Side-chain edits to a minibinder against a Microbacteriaceae antitoxin domain

Tryptophan is the signature residue of the target site, recurring among leucines on a largely helical surface that also carries acidic side chains. The target is an antitoxin Xre/MbcA/ParS-like toxin-binding domain-containing protein from Microbacteriaceae, and the binder is a three-helix protein of 74 residues. All structures and binding outcomes here come from computation, not experiment.

Target sequence: MGGRRDGDAGDEPARRDDKLWEELVGPFYDITSICRSLDVSPEVARRMVERGELLGLPLRGGEFIFPSRQFGVRVELPPGLPEVLTAMRASLDPWGSALWLFQPSPIEFDGLTAVEMMRAGRLESVLAIAQELGRFWDS

Starting binder sequence: QEEEEEAEEEAAAAVAIFKKNLKNKDFDEEEELKAMKKMKKLYAKKYKKNGGSSKDLAMIKFLKLKIKKLEKKL

Each design is made from, and compared with, the best binder so far, called the template. Edits are always to the binder.

Design 1 combines Lys55Ile and Lys64Arg in helix 3. In the template, Lys55 lies against the target's Trp21 and Trp95, and Lys64 against its Trp137. The design scores far below the template. The binder cannot be placed reliably on the target, so there are no new contacts to interpret, and the loss cannot be assigned to either edit.

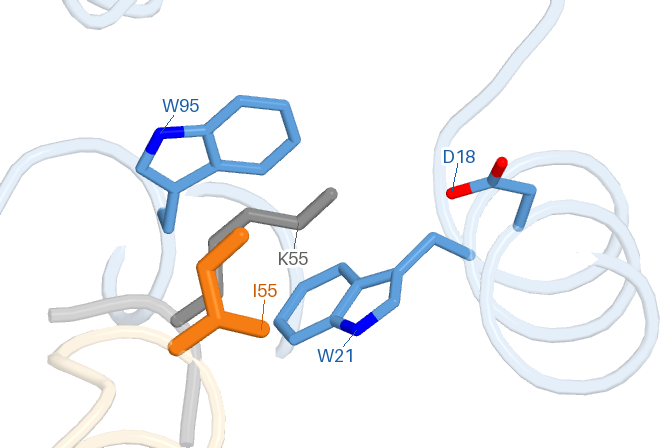
Lys55Ile near target Asp18, Trp21 and Trp95, with the variant laid onto the template's pose, the old side chain gray, the new one orange and target residues blue. Here and below, any dashes link polar atoms that lie close in one sampled model; a bond that most other predictions lack is treated as absent in the text.

Design 2 carries Phe27Leu, in the loop after helix 1, and Lys73Gln, at the end of helix 3. Phe27 rests on the target's Pro106 and Lys73 on its Ile107. The result is a large predicted loss. Gln73 still reaches Ile107, whereas Leu27 makes no consistent contact. Aromatic rings stack well on proline, so losing the ring may contribute, although the edits are not separated.

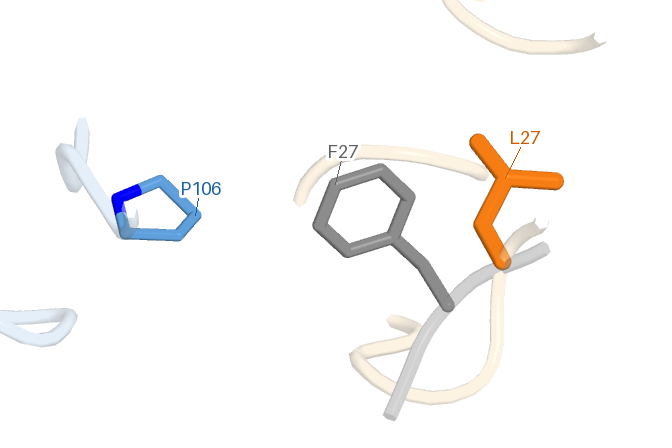
Phe27Leu beside target Pro106.

Design 3 makes the single edit Lys55Leu, replacing the lysine that lies against target Trp21 and Trp95. Predicted affinity is much lower, and no dependable binding mode emerges. Lysine may suit this spot because its hydrocarbon stem can cover tryptophan rings while its positive tip complements the nearby acidic residues of the target. Leucine offers only the hydrocarbon.

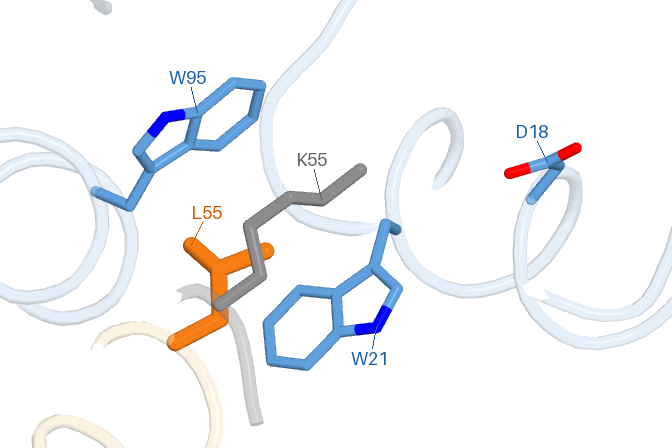
Lys55Leu with target Asp18, Trp21 and Trp95.

Design 4 pairs Leu65Ile with Lys73His in helix 3. Leu65 touches the target's Leu133 and Trp137, and Lys73 its Ile107. This design outperforms the template in silico and takes its place. Ile65 keeps Leu133 and trades Trp137 for Leu92, His73 stays on Ile107, and binder Lys25 loses its salt bridge to target Asp110. Isoleucine's branching may fit better between the target leucines, but either edit could account for the gain.

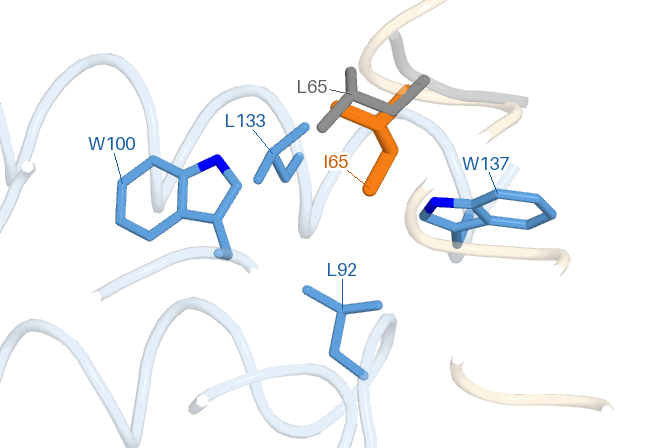
Leu65Ile among target Leu92, Trp100, Leu133 and Trp137.

Design 5 introduces Leu22Trp in helix 1, where the leucine only grazes target Leu24, Gln103 and Pro104. The edit brings a predicted gain, and the design becomes the template. Trp22 sits against the target's Leu24, Leu99, Phe102 and Gln103 and hydrogen bonds to the backbone of Leu24. The large indole probably fills a hydrophobic space that leucine leaves open, with its NH anchoring the ring. Elsewhere, binder Lys66 gains a hydrogen bond to Gln103 and Ile65 regains Trp137, while Lys61 loses its bond to the backbone of target Ser91.

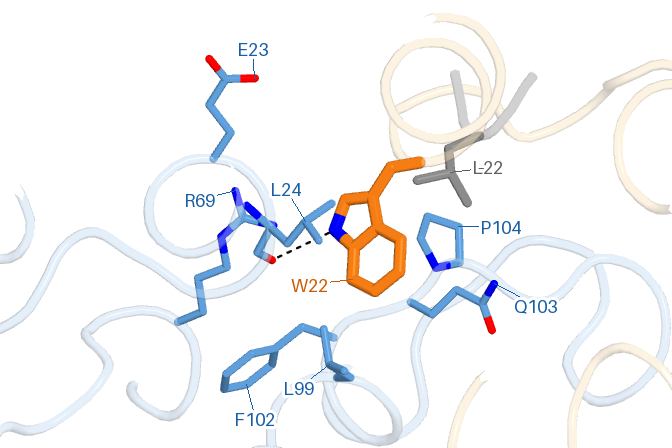
Leu22Trp with target Leu24, Leu99, Phe102, Gln103 and Pro104.

Design 6 applies Trp22Leu and Lys66Thr. Trp22 occupies the site just described, while Lys66, in helix 3, hydrogen bonds to target Gln103 and forms a salt bridge with target Glu108. The design underperforms in silico by a wide margin. Leu22 touches only the target's Pro104, and Thr66 has no lasting contact. Both replacements are smaller, and the outcome probably reflects the lost packing and polar bonds together.

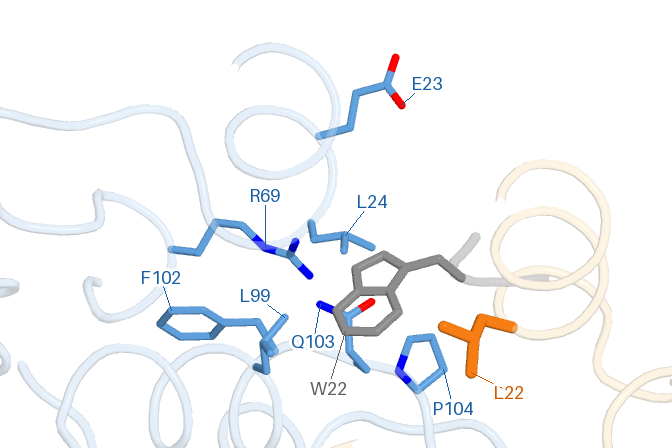
Trp22Leu with target Leu24, Leu99, Phe102, Gln103 and Pro104.

Design 7 tests Phe18Pro in helix 1, where the phenylalanine leans on target Leu24. It scores below the template. Pro18 makes no stable contact and the binder shifts, so that its Val15 and Lys19 leave target Leu20 and the salt bridge from Lys19 to target Glu23 breaks. Proline lacks the backbone NH that a helix needs, so a distorted helix 1 may compound the loss of the ring.

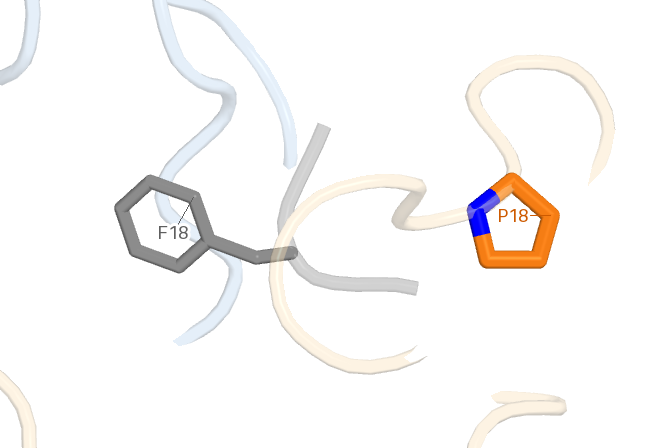
Phe18Pro, with the old binder laid onto the new pose and no target residue near enough to draw.

Design 8 has Met59Val in helix 3, at a methionine that spans the target's Trp21 and Leu99. A large predicted loss follows. Val59 retains Trp21 but no longer touches Leu99. Valine is short, branched and a relatively poor helix former, and it seems unable to fill the space as the long, flexible methionine does.

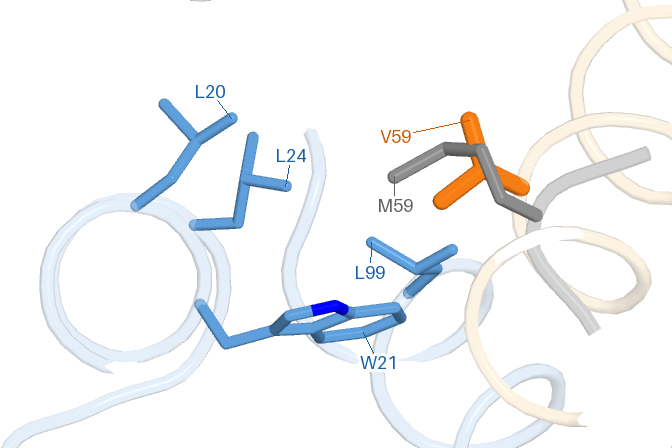
Met59Val among target Leu20, Trp21, Leu24 and Leu99.

Design 9 combines Phe62Tyr and Lys66Arg on successive turns of helix 3. Phe62 nestles against target Leu99, Trp100 and Gln103, and Lys66 bonds to Gln103 and Glu108. Predicted affinity is far lower. Tyr62 keeps the same neighbours, but Arg66 only brushes Gln103 and Pro104 and makes neither polar bond. Binder Trp22 also loses its hold on target Leu24. Positive charge at position 66 may not suffice without lysine's geometry, though a tyrosine hydroxyl in largely nonpolar surroundings could also be costly.

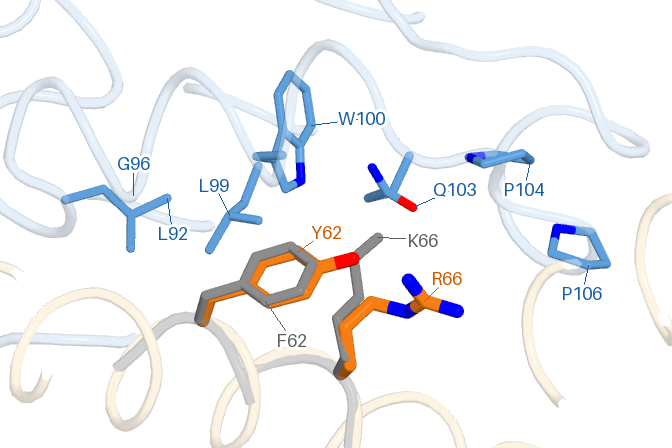
Phe62Tyr and Lys66Arg with target Leu99, Trp100, Gln103 and Pro104.

Design 10 changes only Lys66Phe, at the lysine linking target Gln103 and Glu108. It underperforms the template in silico. Phe66 still lies against Gln103 but can form neither the hydrogen bond nor the salt bridge. Because the edit stands alone, it is the clearest sign that lysine's amino group matters here.

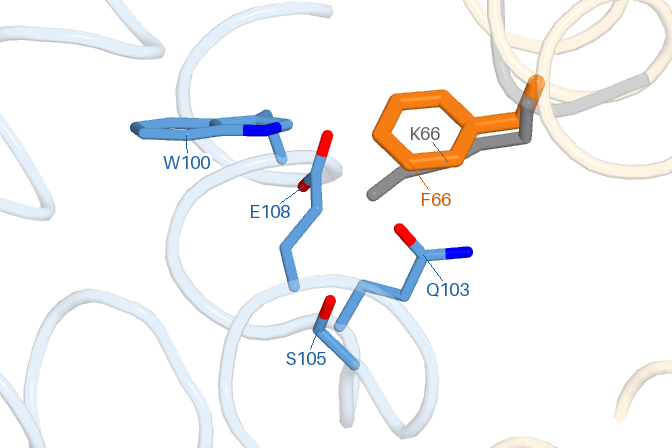
Lys66Phe with target Trp100, Gln103, Ser105 and Glu108.

Design 11 brings together Lys19Leu in helix 1 and Ala58Ser in helix 3. Lys19 touches target Leu20 and forms a salt bridge with target Glu23, while Ala58 sits against target Trp95. The design scores above the template and replaces it. Leu19 lies along Leu20 and Glu23, and the binder's Lys23 takes over the salt bridge. Ser58 keeps Trp95 and adds a hydrogen bond to target Asp93. Both the more hydrophobic contact and the new bond plausibly help, but their shares are unknown.

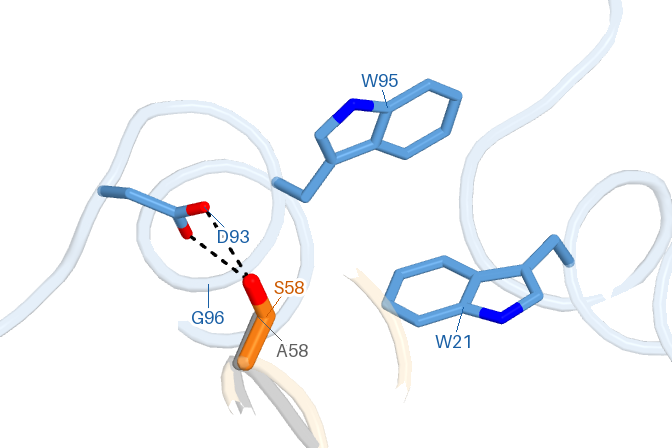
Ala58Ser with target Trp21, Asp93, Trp95 and Gly96.

Design 12 carries Phe18Tyr and Met59Phe. Phe18 contacts the target's Leu24, and Met59 its Trp21 and Leu99. Predicted affinity is lower. Tyr18 keeps its contact, and Phe59 adds Leu24 to the methionine's partners. However, binder Trp22 loses its backbone hydrogen bond, Ser58 leaves Trp95, and Lys55 loses the salt bridge it makes to target Asp18 in this template. A rigid ring at position 59 may crowd its neighbours, although an effect of the tyrosine cannot be excluded.

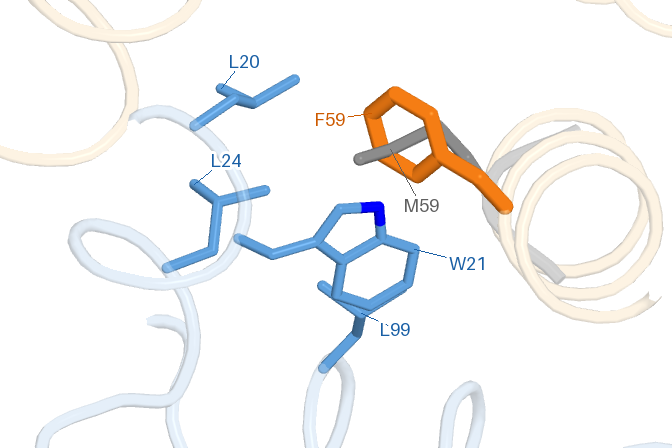
Met59Phe among target Leu20, Trp21, Leu24 and Leu99.

Design 13 couples Met59Phe with Phe62Trp. The original residues both touch target Leu99, with Met59 also on Trp21 and Phe62 on Trp100 and Gln103. The design scores well below the template, a large loss. Phe59 exchanges Trp21 for target Leu20, while Trp62 keeps the phenylalanine's partners. Binder Ser58 comes away from Trp95, and Lys66 no longer lies against Gln103. Two enlarged side chains on one helix face may be more than the surface can accommodate.

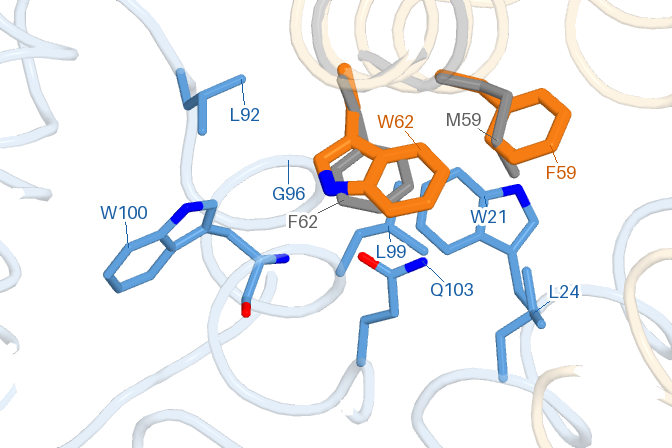
Phe62Trp and Met59Phe with target Trp21, Leu24, Leu99, Trp100 and Gln103.

Design 14 joins Lys55Leu to Phe62Trp. Lys55 covers target Trp21 and Trp95 and pairs with Asp18, and Phe62 meets target Leu99, Trp100 and Gln103. The outcome is a predicted loss. Both new residues keep the packing partners of the old, but the Asp18 salt bridge is gone, and binder Ser58, Lys61 and Lys66 lose packing against Trp95, Trp137 and Gln103, respectively. Given design 3, removing the charge at position 55 is a likely contributor.

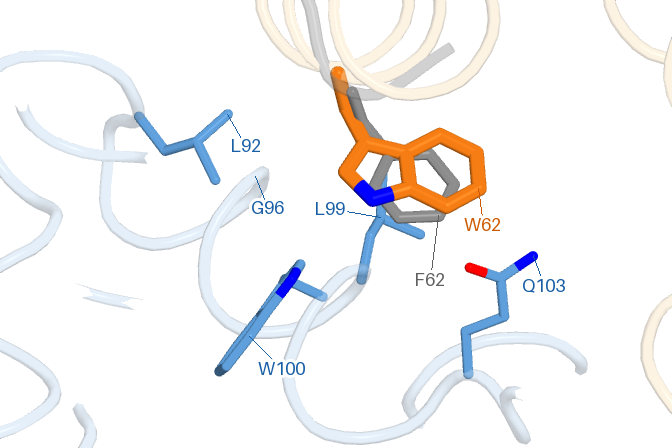
Phe62Trp with target Leu92, Leu99, Trp100 and Gln103.

Design 15 combines Phe27Tyr with Phe62Trp. Phe27 rests on target Pro106, and Phe62 on target Leu99, Trp100 and Gln103. Predicted affinity is essentially unchanged, so the template is retained. Tyr27 stays on Pro106 and hydrogen bonds to Gln103 and the backbone of target Pro104. Trp62 additionally reaches target Leu92, while binder Lys66 again loses its packing against Gln103. The edits may each be neutral or may offset one another; the added contacts bring no net benefit.

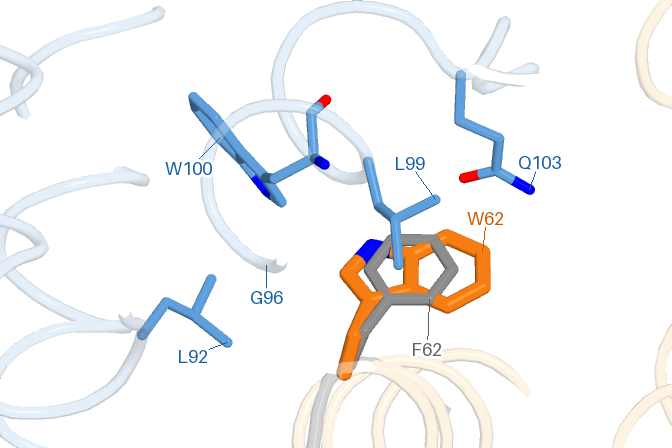
Phe62Trp among target Leu92, Gly96, Leu99, Trp100 and Gln103.

Design 16 makes the edits Phe18His and Phe27Leu, replacing the rings that touch target Leu24 and Pro106, respectively. It underperforms in silico. His18 only skims Leu24 and Gln103, Leu27 this time stays on Pro106, and binder Lys46 loses its salt bridge to target Asp17. Histidine is more polar than phenylalanine and leucine lacks its flat face, so poorer packing at either position could explain the result.

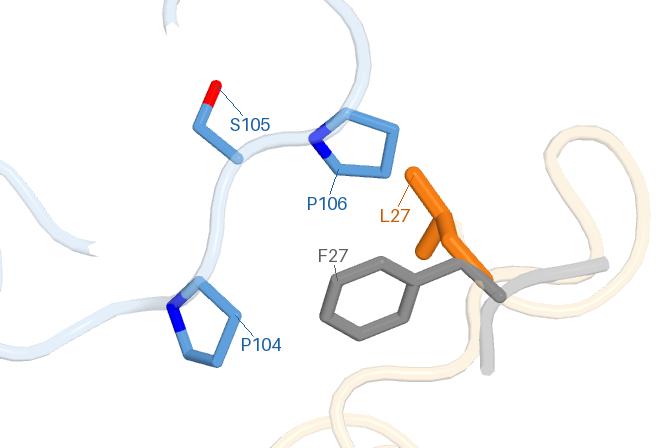
Phe27Leu beside target Pro104, Ser105 and Pro106.

Design 11 is the best overall. It carries Lys19Leu, Leu22Trp, Ala58Ser, Leu65Ile and Lys73His, scores far above the starting binder, and has a confidently predicted interface.

Final binder sequence: QEEEEEAEEEAAAAVAIFLKNWKNKDFDEEEELKAMKKMKKLYAKKYKKNGGSSKDLSMIKFLKIKIKKLEKHL

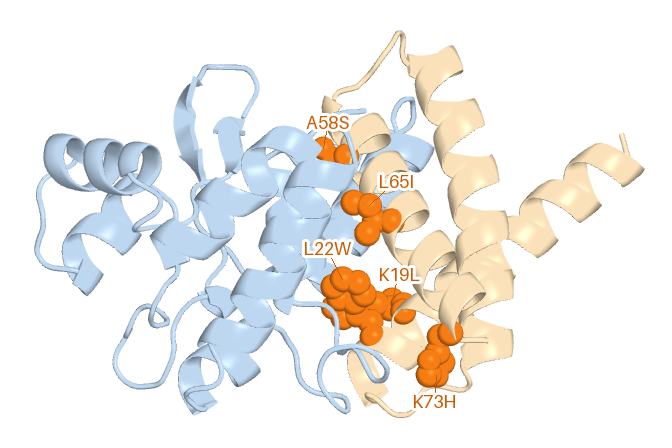
The final complex, with the target pale blue, the binder pale orange and side chains that differ from the start shown as orange spheres.

Against this target, the predictions favor a closely fitted hydrophobic centre. Binder position 22 prefers tryptophan, which covers target Leu24, Leu99 and Phe102 and bonds to the backbone; it is the only edit to give a predicted gain alone. Position 59 suits a flexible methionine across target Trp21 and Leu99, and positions 18, 27 and 62 suit aromatic rings against target Leu24, Pro106 and Trp100, respectively, with phenylalanine unsurpassed at each. Around this centre, the predictions favor lysines at binder positions 55 and 66, whose stems pack while their tips reach target Asp18 and Glu108. The binder's Leu19 with Ser58, and Ile65 with His73, are supported only as pairs.

The predictions disfavor proline at position 18, valine at 59 and purely hydrophobic replacements for Lys55 or Lys66. On the weaker evidence of paired edits, they also disfavor arginine or threonine at 66, leucine at 27 and extra bulk at 59, especially alongside a larger ring at 62.